# Fitting a helical minibinder to the UPF0102 protein Amico_1525

The chemical problem at this site on Amico_1525, a UPF0102 protein from Aminobacterium, was to cover exposed hydrophobic side chains while accommodating the charged and polar groups mixed in among them. A target helix presented isoleucines and a phenylalanine between arginines and an aspartate, beside a strand tryptophan and loops with exposed backbone.

Target sequence: MDHVALGRWGEETASAFLQKKGWRIIERNVSFPRGELDIVAMDKKELVIVEVRTRSVGRIMPPEESVGPVKIRRLIRTGFLYIDQVQWSGIWRIDLVGITCHNNMSSYTVKHYSDITNGMMLS

The starting binder, 65 residues long: DTRRYRRAMSFLRAAEEVALELLEEYGGRSDSPFLRFLRRNLRKARRRQRRLRREHARALARAAQ

This is the structural model for those sequences.
């Protein structure tokens, strides 16, 4: 499987996982000139920007550890721009969903990391 | 643990840096809701870093007893 197909599958899997938790998906693949957001969702009254990272089993680094400094900064920057664009005035945060795909996608593991900026985001 | 602390601090520092960069990029003309939003987030990022530092220091002190 190429990396584009794996990424697309990962985003679908993350979306289904979040919906099963009762979250409402607002937007997916939101593009900005210098970045994009994978999933924007509502967890009750909170707007949540969700970064999705997918890796095959056998990789040394778990998917959540593959988010380097450059990507972190772009995610935060794009998040600020999005919140301004939609004029969101409530609580918001950034979460990470890491997916490890086992053996040809026959099984997978999902790890959800809430509020990766440790409660810092305000409207 | 120390790895979780380091990762959390890394995110908070990035948020502070991005807020400062956007304030510089957008802040040359007039006050706006976006500029006020960025300043709020900058102050919060700094406050959270201080809190996290204190919590980590307390955890290290307890482990040393």
């Amino acid at each position: 499987m190429d990396h584009v197909a794996l990424g697309r599958w990962g985003e679908e899997t993350a979306s289904a996982f979040l919906q099963k938790k009762g979250w409402r998906i607002i937007e997916r693949n939101v593009s900005f000139p210098r970045g994009e957001l994978d999933i924007v969702a509502m967890d009750k009254k909170e707007l949540v920007i969700v970064e999705v990272r997918t890796r095959s089993v056998g990789r040394i680094m778990p998917p959540e550890e593959s988010v380097g400094p450059v990507k972190i900064r772009r995610l935060i920057r794009t998040g600020f721009l999005y919140i301004d664009q939609v004029q969101w005035s409530g609580i918001w945060r950034i979460d990470l969903v890491g997916i490890t795909c086992h053996n040809n996608m026959s099984s997978y593991t999902v790890k959800h990391y809430s509020d990766i900026t440790n409660g810092m985001m305000l409207s | 643990d120390t790895r979780r602390y380091r990762r959390a601090m890394s995110f908070l520092r990035a948020a502070e840096e991005v807020a400062l960069e956007l304030l510089e990029e957008y802040g040359g003309r007039s006050d706006s809701p976006f500029l006020r939003f960025l300043r709020r987030n900058l102050r919060k990022a700094r406050r959270r870093q201080r809190r996290l530092r204190r919590e980590h220091a307390r955890a290290l002190a307890r482990a040393a007893q």

All structures and binding outcomes here came from computational prediction, and none was measured in an experiment.

In the starting model, binder helix 1 laid Phe11 against target Ile72, and Val18 and Leu22 against the surface around target Phe80. Its Glu17 and Glu21 paired with target Arg73, and its Glu25 with target Arg34 and Arg77. Helix 2 contributed Phe34, Phe37, Leu38 and Asn41 around target Phe80, while binder Arg48 reached Met120 in the target's C-terminal loop. Each design was built on, and compared with, the best one so far, called the reference.

## The C-terminal loop and the arginine edge

With R48N, predicted binding came out stronger than for the starting design. In helix 2, the arginine had rested against target Met120, whereas the shorter asparagine hydrogen-bonded to target Asn118. Amides pair readily, so that bond may have helped, as may the removal of a long, charged side chain. This design became the reference.

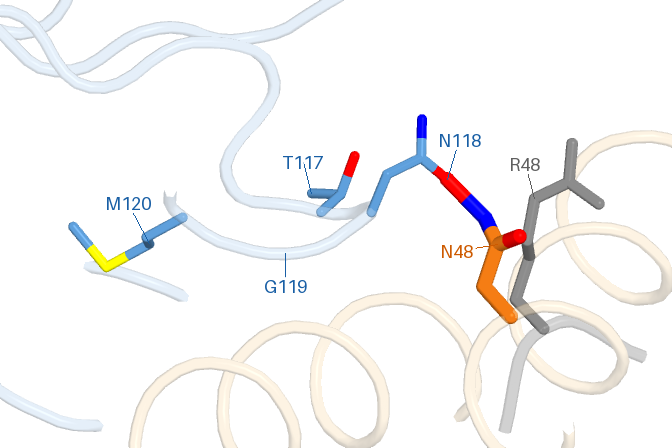
R48N near target Asn118 and Met120, with the old side chain in gray, the new one in orange and target residues in blue. Only one of the repeated predictions is pictured each time, with dashes for its possible hydrogen bonds; the text goes by what most predictions agree on, which may be fewer bonds.

The predicted effect of E25Q, in helix 1, was neutral. The salt bridge to target Arg77 became a hydrogen bond, suggesting that an uncharged polar partner could serve here. Elsewhere, binder Phe34 and Asn41 gained contacts with target Phe80 and Trp92 respectively, while binder Ala15 lost target Ile76. The reference kept Glu25.

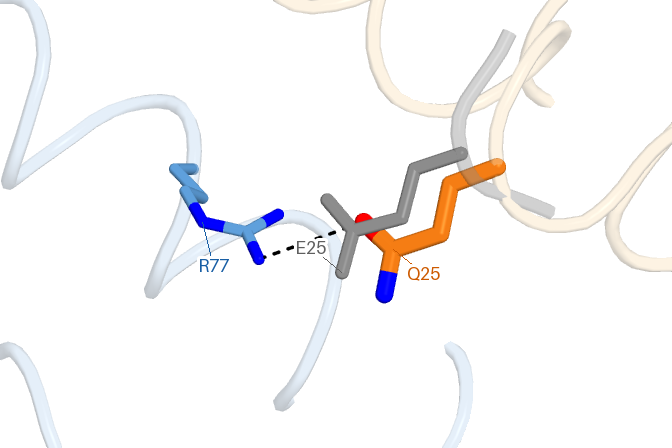
E25Q beside target Arg77.

## The surface around target Ile76, Trp92 and Asn118

The computed affinity of the R7Q and A15R variant increased. In helix 1, Gln7 gave up a salt bridge to target Glu65 and only grazed target Val67. Ala15 had touched target Ile76 and Thr117; arginine kept both, extended to Trp92 and Asn118, and hydrogen-bonded to Thr117. Binder Leu12 also gained target Gly119, and binder Ala19 and Phe34 met target Phe80. Arginine's hydrocarbon stem and polar tip seemed suited to this mixed surface, although the pairing prevented separate credit. Both substitutions joined R48N in the reference.

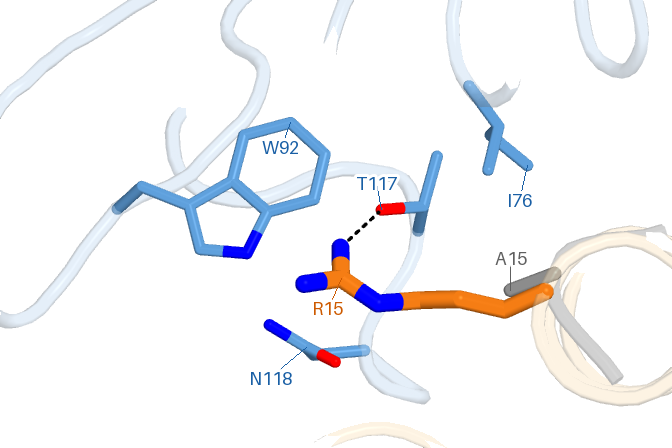
A15R among target Ile76, Trp92, Thr117 and Asn118.

Introduced into this reference, R15E was a setback for predicted binding and was dropped. Glutamate retained target Ile76 and the hydrogen bond to Thr117 but no longer reached Trp92 or Asn118, and binder Tyr26 left target Leu81. That hydrogen bond was apparently insufficient; the shorter reach, the reversed charge or both could have caused the loss.

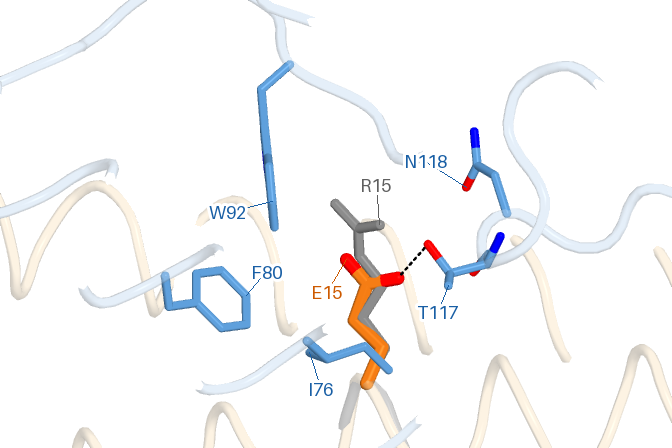
R15E with target Ile76, Trp92, Thr117 and Asn118.

With N48Y, modelled binding came out about equal to the reference, which stayed as it was. Asn48 by then only brushed target Asn118. The tyrosine ring made fuller contact, but binder Arg51 lost its hydrogen bond to the Asn118 backbone. This tolerance suggested that the earlier gain owed more to removing Arg48 than to a specific asparagine bond.

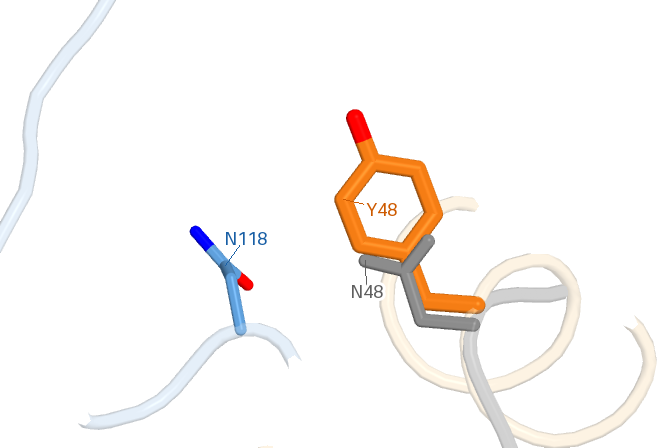
N48Y beside target Asn118.

The combined effect of L12Y and A19Y on predicted binding was a large reduction, and neither was kept. In helix 1, Leu12 had lain against target Asn118 and Gly119, and Ala19 against target Phe80. The variant could not be placed reliably on the target, so its contacts were unknown. Crowding by either bulky ring was plausible but unproven.

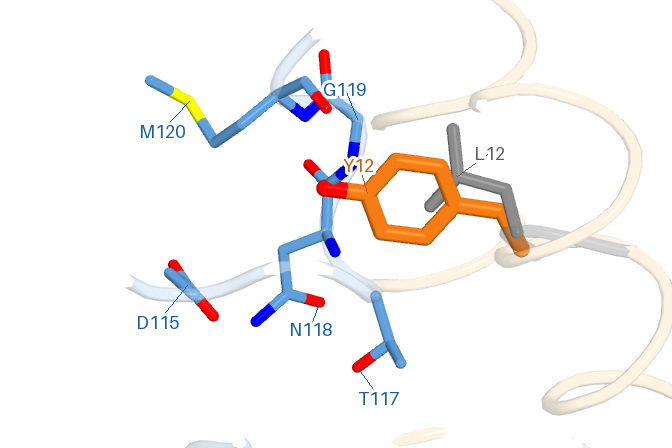
L12Y, with the variant laid onto the earlier design's pose, near target Thr117, Asn118 and Gly119.

## The aromatic patch and its margins

The A8Y and F37W variant's predicted affinity decreased sharply, and the design was discarded. Tyr8, in helix 1, touched target Met121 as alanine had. In helix 2, Phe37 had nestled among target Phe80, Ile83, Ser89 and Trp92, but tryptophan held only Ile83 and Trp92. Binder Arg15 also lost target Trp92, binder Ala19 lost target Phe80, and binder Arg40 lost its hydrogen bond to the target Ser89 backbone. The larger indole may have disturbed the whole patch, though Tyr8 could have contributed.

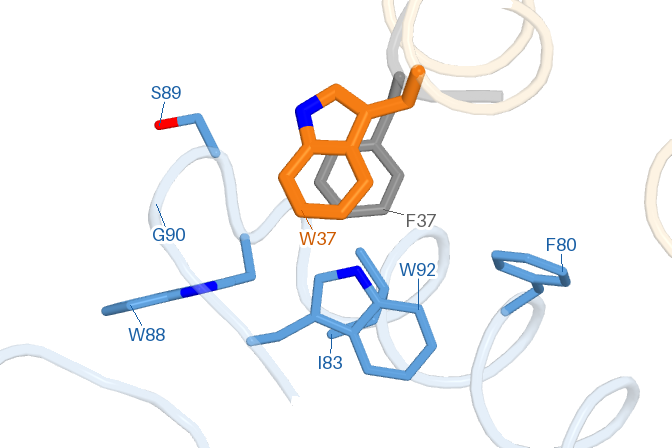
F37W among target Phe80, Ile83, Ser89 and Trp92.

Introduced together, E25R and F34Y set predicted binding back and were not retained. Arg25 replaced the salt bridge with a positive charge close to target Arg77, which now paired with binder Glu21. In helix 2, Tyr34 kept target Asp84 but exchanged packing against target Phe80 for a hydrogen bond to its backbone. Binder Ala19 and Tyr26 lost their contacts too. Charge repulsion was a likely cost, but was not separated from the tyrosine's effect.

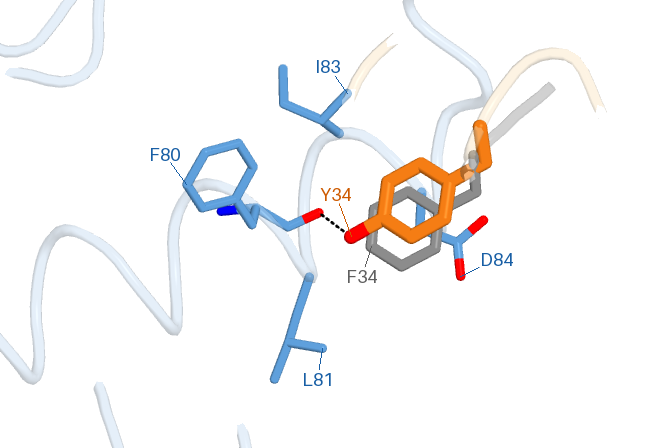
F34Y beside target Phe80 and Asp84.

With K44N, computed binding was about the same, and the reference kept its lysine. This helix 2 side chain had only skimmed target Asn118, and asparagine found no lasting partner. There was seemingly little to lose at this peripheral position.

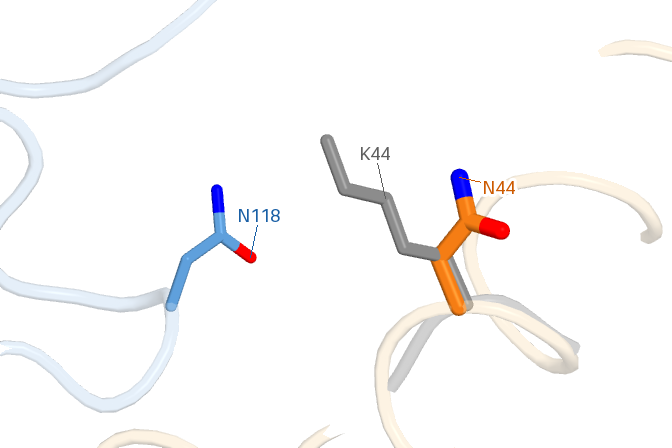
K44N near target Asn118.

## Helix 1 along the target's helix and loops

The effect of F11L with Y26E was a reduction in predicted binding, so both were dropped. Leucine touched target Ile72 and Thr117 as phenylalanine had, though with a smaller side chain. At the end of helix 1, Glu26 abandoned the contact that tyrosine had made with target Leu81, and binder Arg51 lost its backbone bond to target Asn118. Reduced hydrophobic coverage at either position could have been responsible.

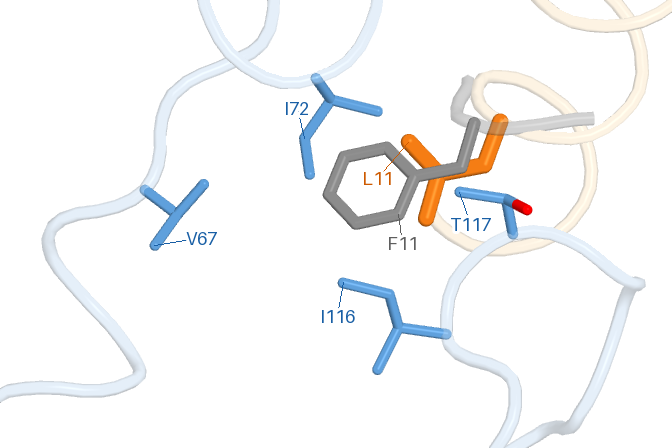
F11L beside target Ile72 and Thr117.

The modelled affinity of the R15E and V18A variant decreased, and the reference stood. Glu15 touched target Ile76 and Thr117 without the hydrogen bond or the reach to Trp92 and Asn118. Ala18 retained target Ile76, Arg77 and Phe80 but lost Arg73. Binder Gln7 and Phe11 picked up target Met120, while binder Leu12 shifted from target Asn118 and Gly119 to Thr117. Because R15E alone had been unfavorable, the cost of trimming valine remained uncertain.

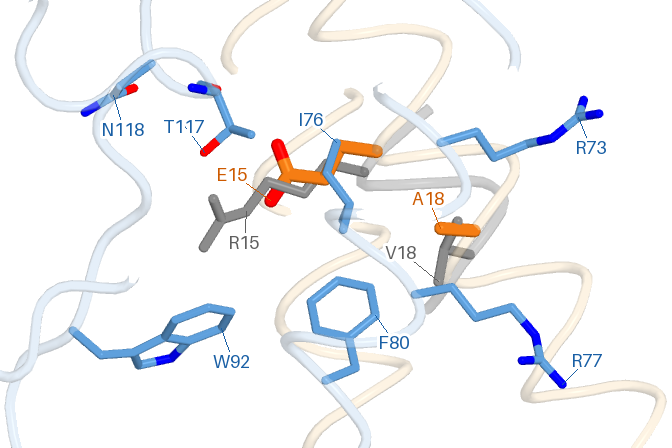
R15E and V18A with target Arg73, Ile76, Phe80, Trp92 and Thr117.

Introduced as a pair, F11Y and N48L were neutral for predicted binding and were not adopted. Tyr11 preserved the contacts with target Ile72 and Thr117, added Ile116 and hydrogen-bonded to the Val67 backbone. Leu48 lay against target Asn118, while binder Arg51 again lost its backbone bond there. Both positions seemed accommodating, although opposing effects might have cancelled.

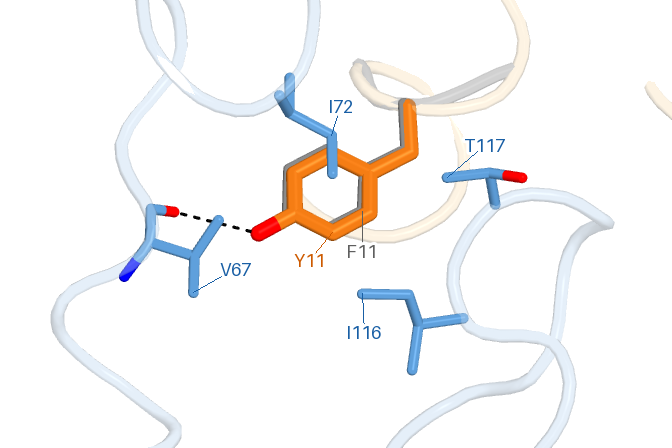
F11Y among target Val67, Ile72, Ile116 and Thr117.

With R15N and E25F, predicted binding came out weaker, and neither was carried forward. Asn15 hydrogen-bonded to the target Thr117 backbone and to Asn118, but fell short of Ile76 and Trp92. Phe25 had no persistent contact, leaving target Arg77 to binder Glu21. Binder Arg40 and Asn41 also lost their hydrogen bonds to target Ser89 and Trp92 respectively. The new polar contacts apparently could not offset the combined losses.

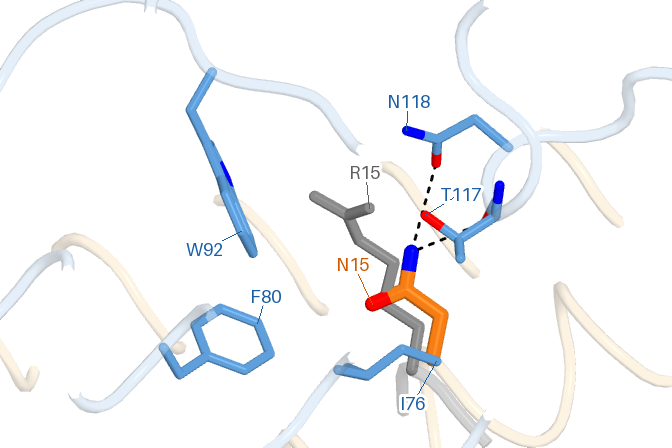
R15N with target Ile76, Trp92, Thr117 and Asn118.

The effect of R15W on computed binding was a reduction, so arginine stayed. Tryptophan covered target Ile76, Trp92 and Thr117, but lacked the Thr117 hydrogen bond and the Asn118 contact. Binder Leu12 and Arg51 also lost contacts with that target loop. A rigid, uncharged ring seemed able to satisfy only the hydrophobic part of this surface.

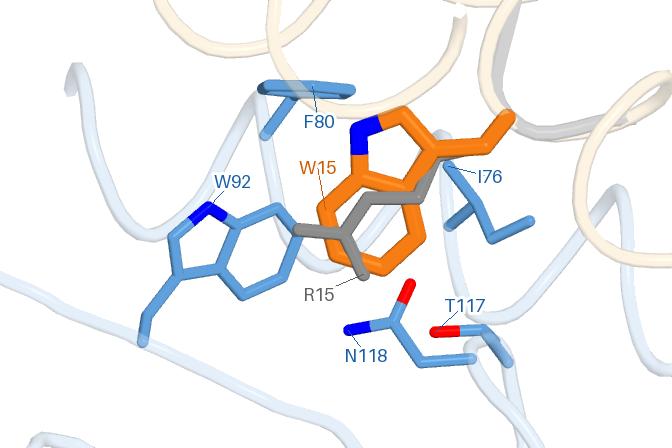
R15W among target Ile76, Trp92, Thr117 and Asn118.

The R15K variant's predicted affinity was maintained, and the reference was unchanged. Lysine lay along target Ile76 and Phe80 and hydrogen-bonded to Asn118, giving up Trp92 and Thr117. Arginine's exact contacts thus appeared dispensable, provided the side chain was long, flexible and positively tipped. No target salt bridge was present to explain a preference for the charge itself.

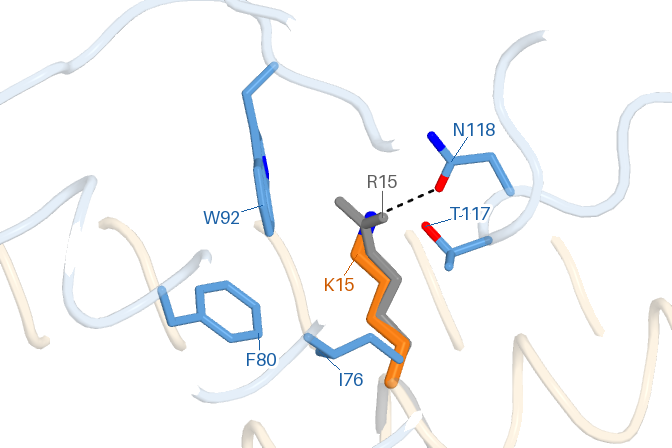
R15K with target Ile76, Phe80 and Asn118.

Introduced together, R15Q and K44E were a setback for modelled binding and were discarded. Gln15 kept only the hydrogen bond to target Thr117, and Glu44 lost lysine's glancing contact with target Asn118. Binder Leu12 and Phe37 lost target Gly119 and Ser89 respectively. The earlier designs pointed toward position 15, though a negative charge at 44 had not been tried alone.

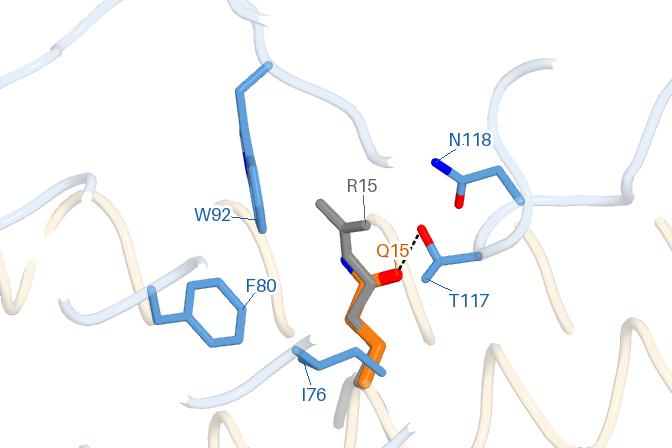
R15Q with target Ile76, Trp92, Thr117 and Asn118.

## The pocket between target Phe80 and Trp92

With F37N, predicted binding came out far weaker, and the reference kept phenylalanine. The small, polar asparagine made only marginal contact with target Phe80, Ile83 and Trp92. As in the design containing F37W, binder Arg15, Ala19 and Arg40 lost target Trp92, Phe80 and Ser89 respectively. The phenyl ring appeared both to fill this hydrophobic pocket and to hold the neighboring contacts in place.

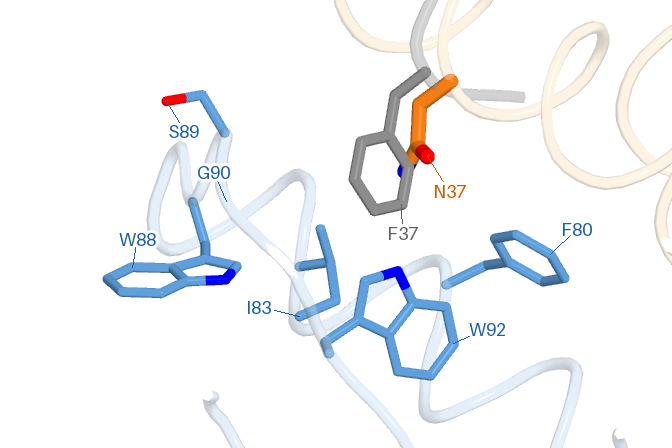
F37N among target Phe80, Ile83, Ser89 and Trp92.

The effect of F37K on predicted binding was a reduction, and it was not kept. Of the pocket's residues, lysine retained only target Ile83, and the same neighboring contacts disappeared. Its methylene chain may have offered some nonpolar surface, making the loss smaller than with asparagine, but it was a poor stand-in for a flat ring.

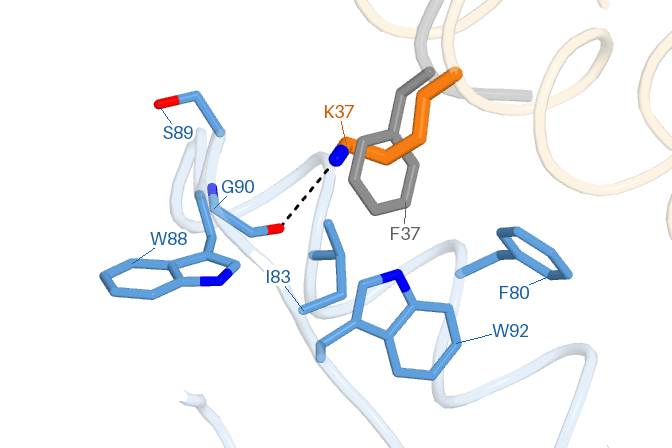
F37K among target Phe80, Ile83, Ser89 and Trp92.

## What this target wants from a binder

The best design overall carried R7Q, A15R and R48N. It was predicted to bind far better than the start, with a confidently modelled interface.

Final sequence: DTRRYRQAMSFLRAREEVALELLEEYGGRSDSPFLRFLRRNLRKARRNQRRLRREHARALARAAQ

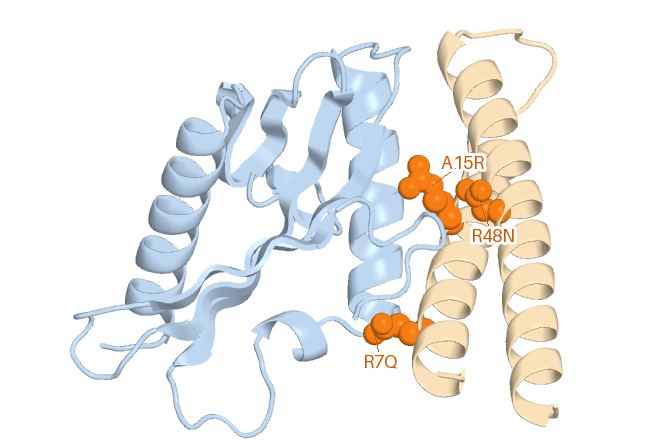
The whole final complex, with the target in pale blue, the binder in pale orange and the side chains that differ from the start as orange spheres.

The predictions favored a hydrophobic center built around target Phe80. Binder position 37 did best with phenylalanine, supported by Val18, Ala19, Leu22, Phe34 and Leu38. Position 15 favored arginine or lysine, whose stems could cover target Ile76 while their tips reached the loop at Thr117 and Asn118. Position 11 accommodated phenylalanine or tyrosine against target Ile72.

At the margins, the favored design faced target Arg73 and Arg77 with binder Glu17, Glu21 and Glu25, and glutamine also served at 25. Position 48 accepted several uncharged replacements for arginine, and position 44 tolerated asparagine.

The predictions argued most clearly against polar or charged residues at binder position 37, and against glutamate or tryptophan at 15. On evidence from paired substitutions only, they also discouraged short amides at 15, arginine at 25, stripping the rings from 11 and 26 together, and adding bulk at 12 and 19 or at 8 and 37. Throughout, an added hydrogen bond was less informative than whether the hydrophobic center stayed covered and the loop contacts held.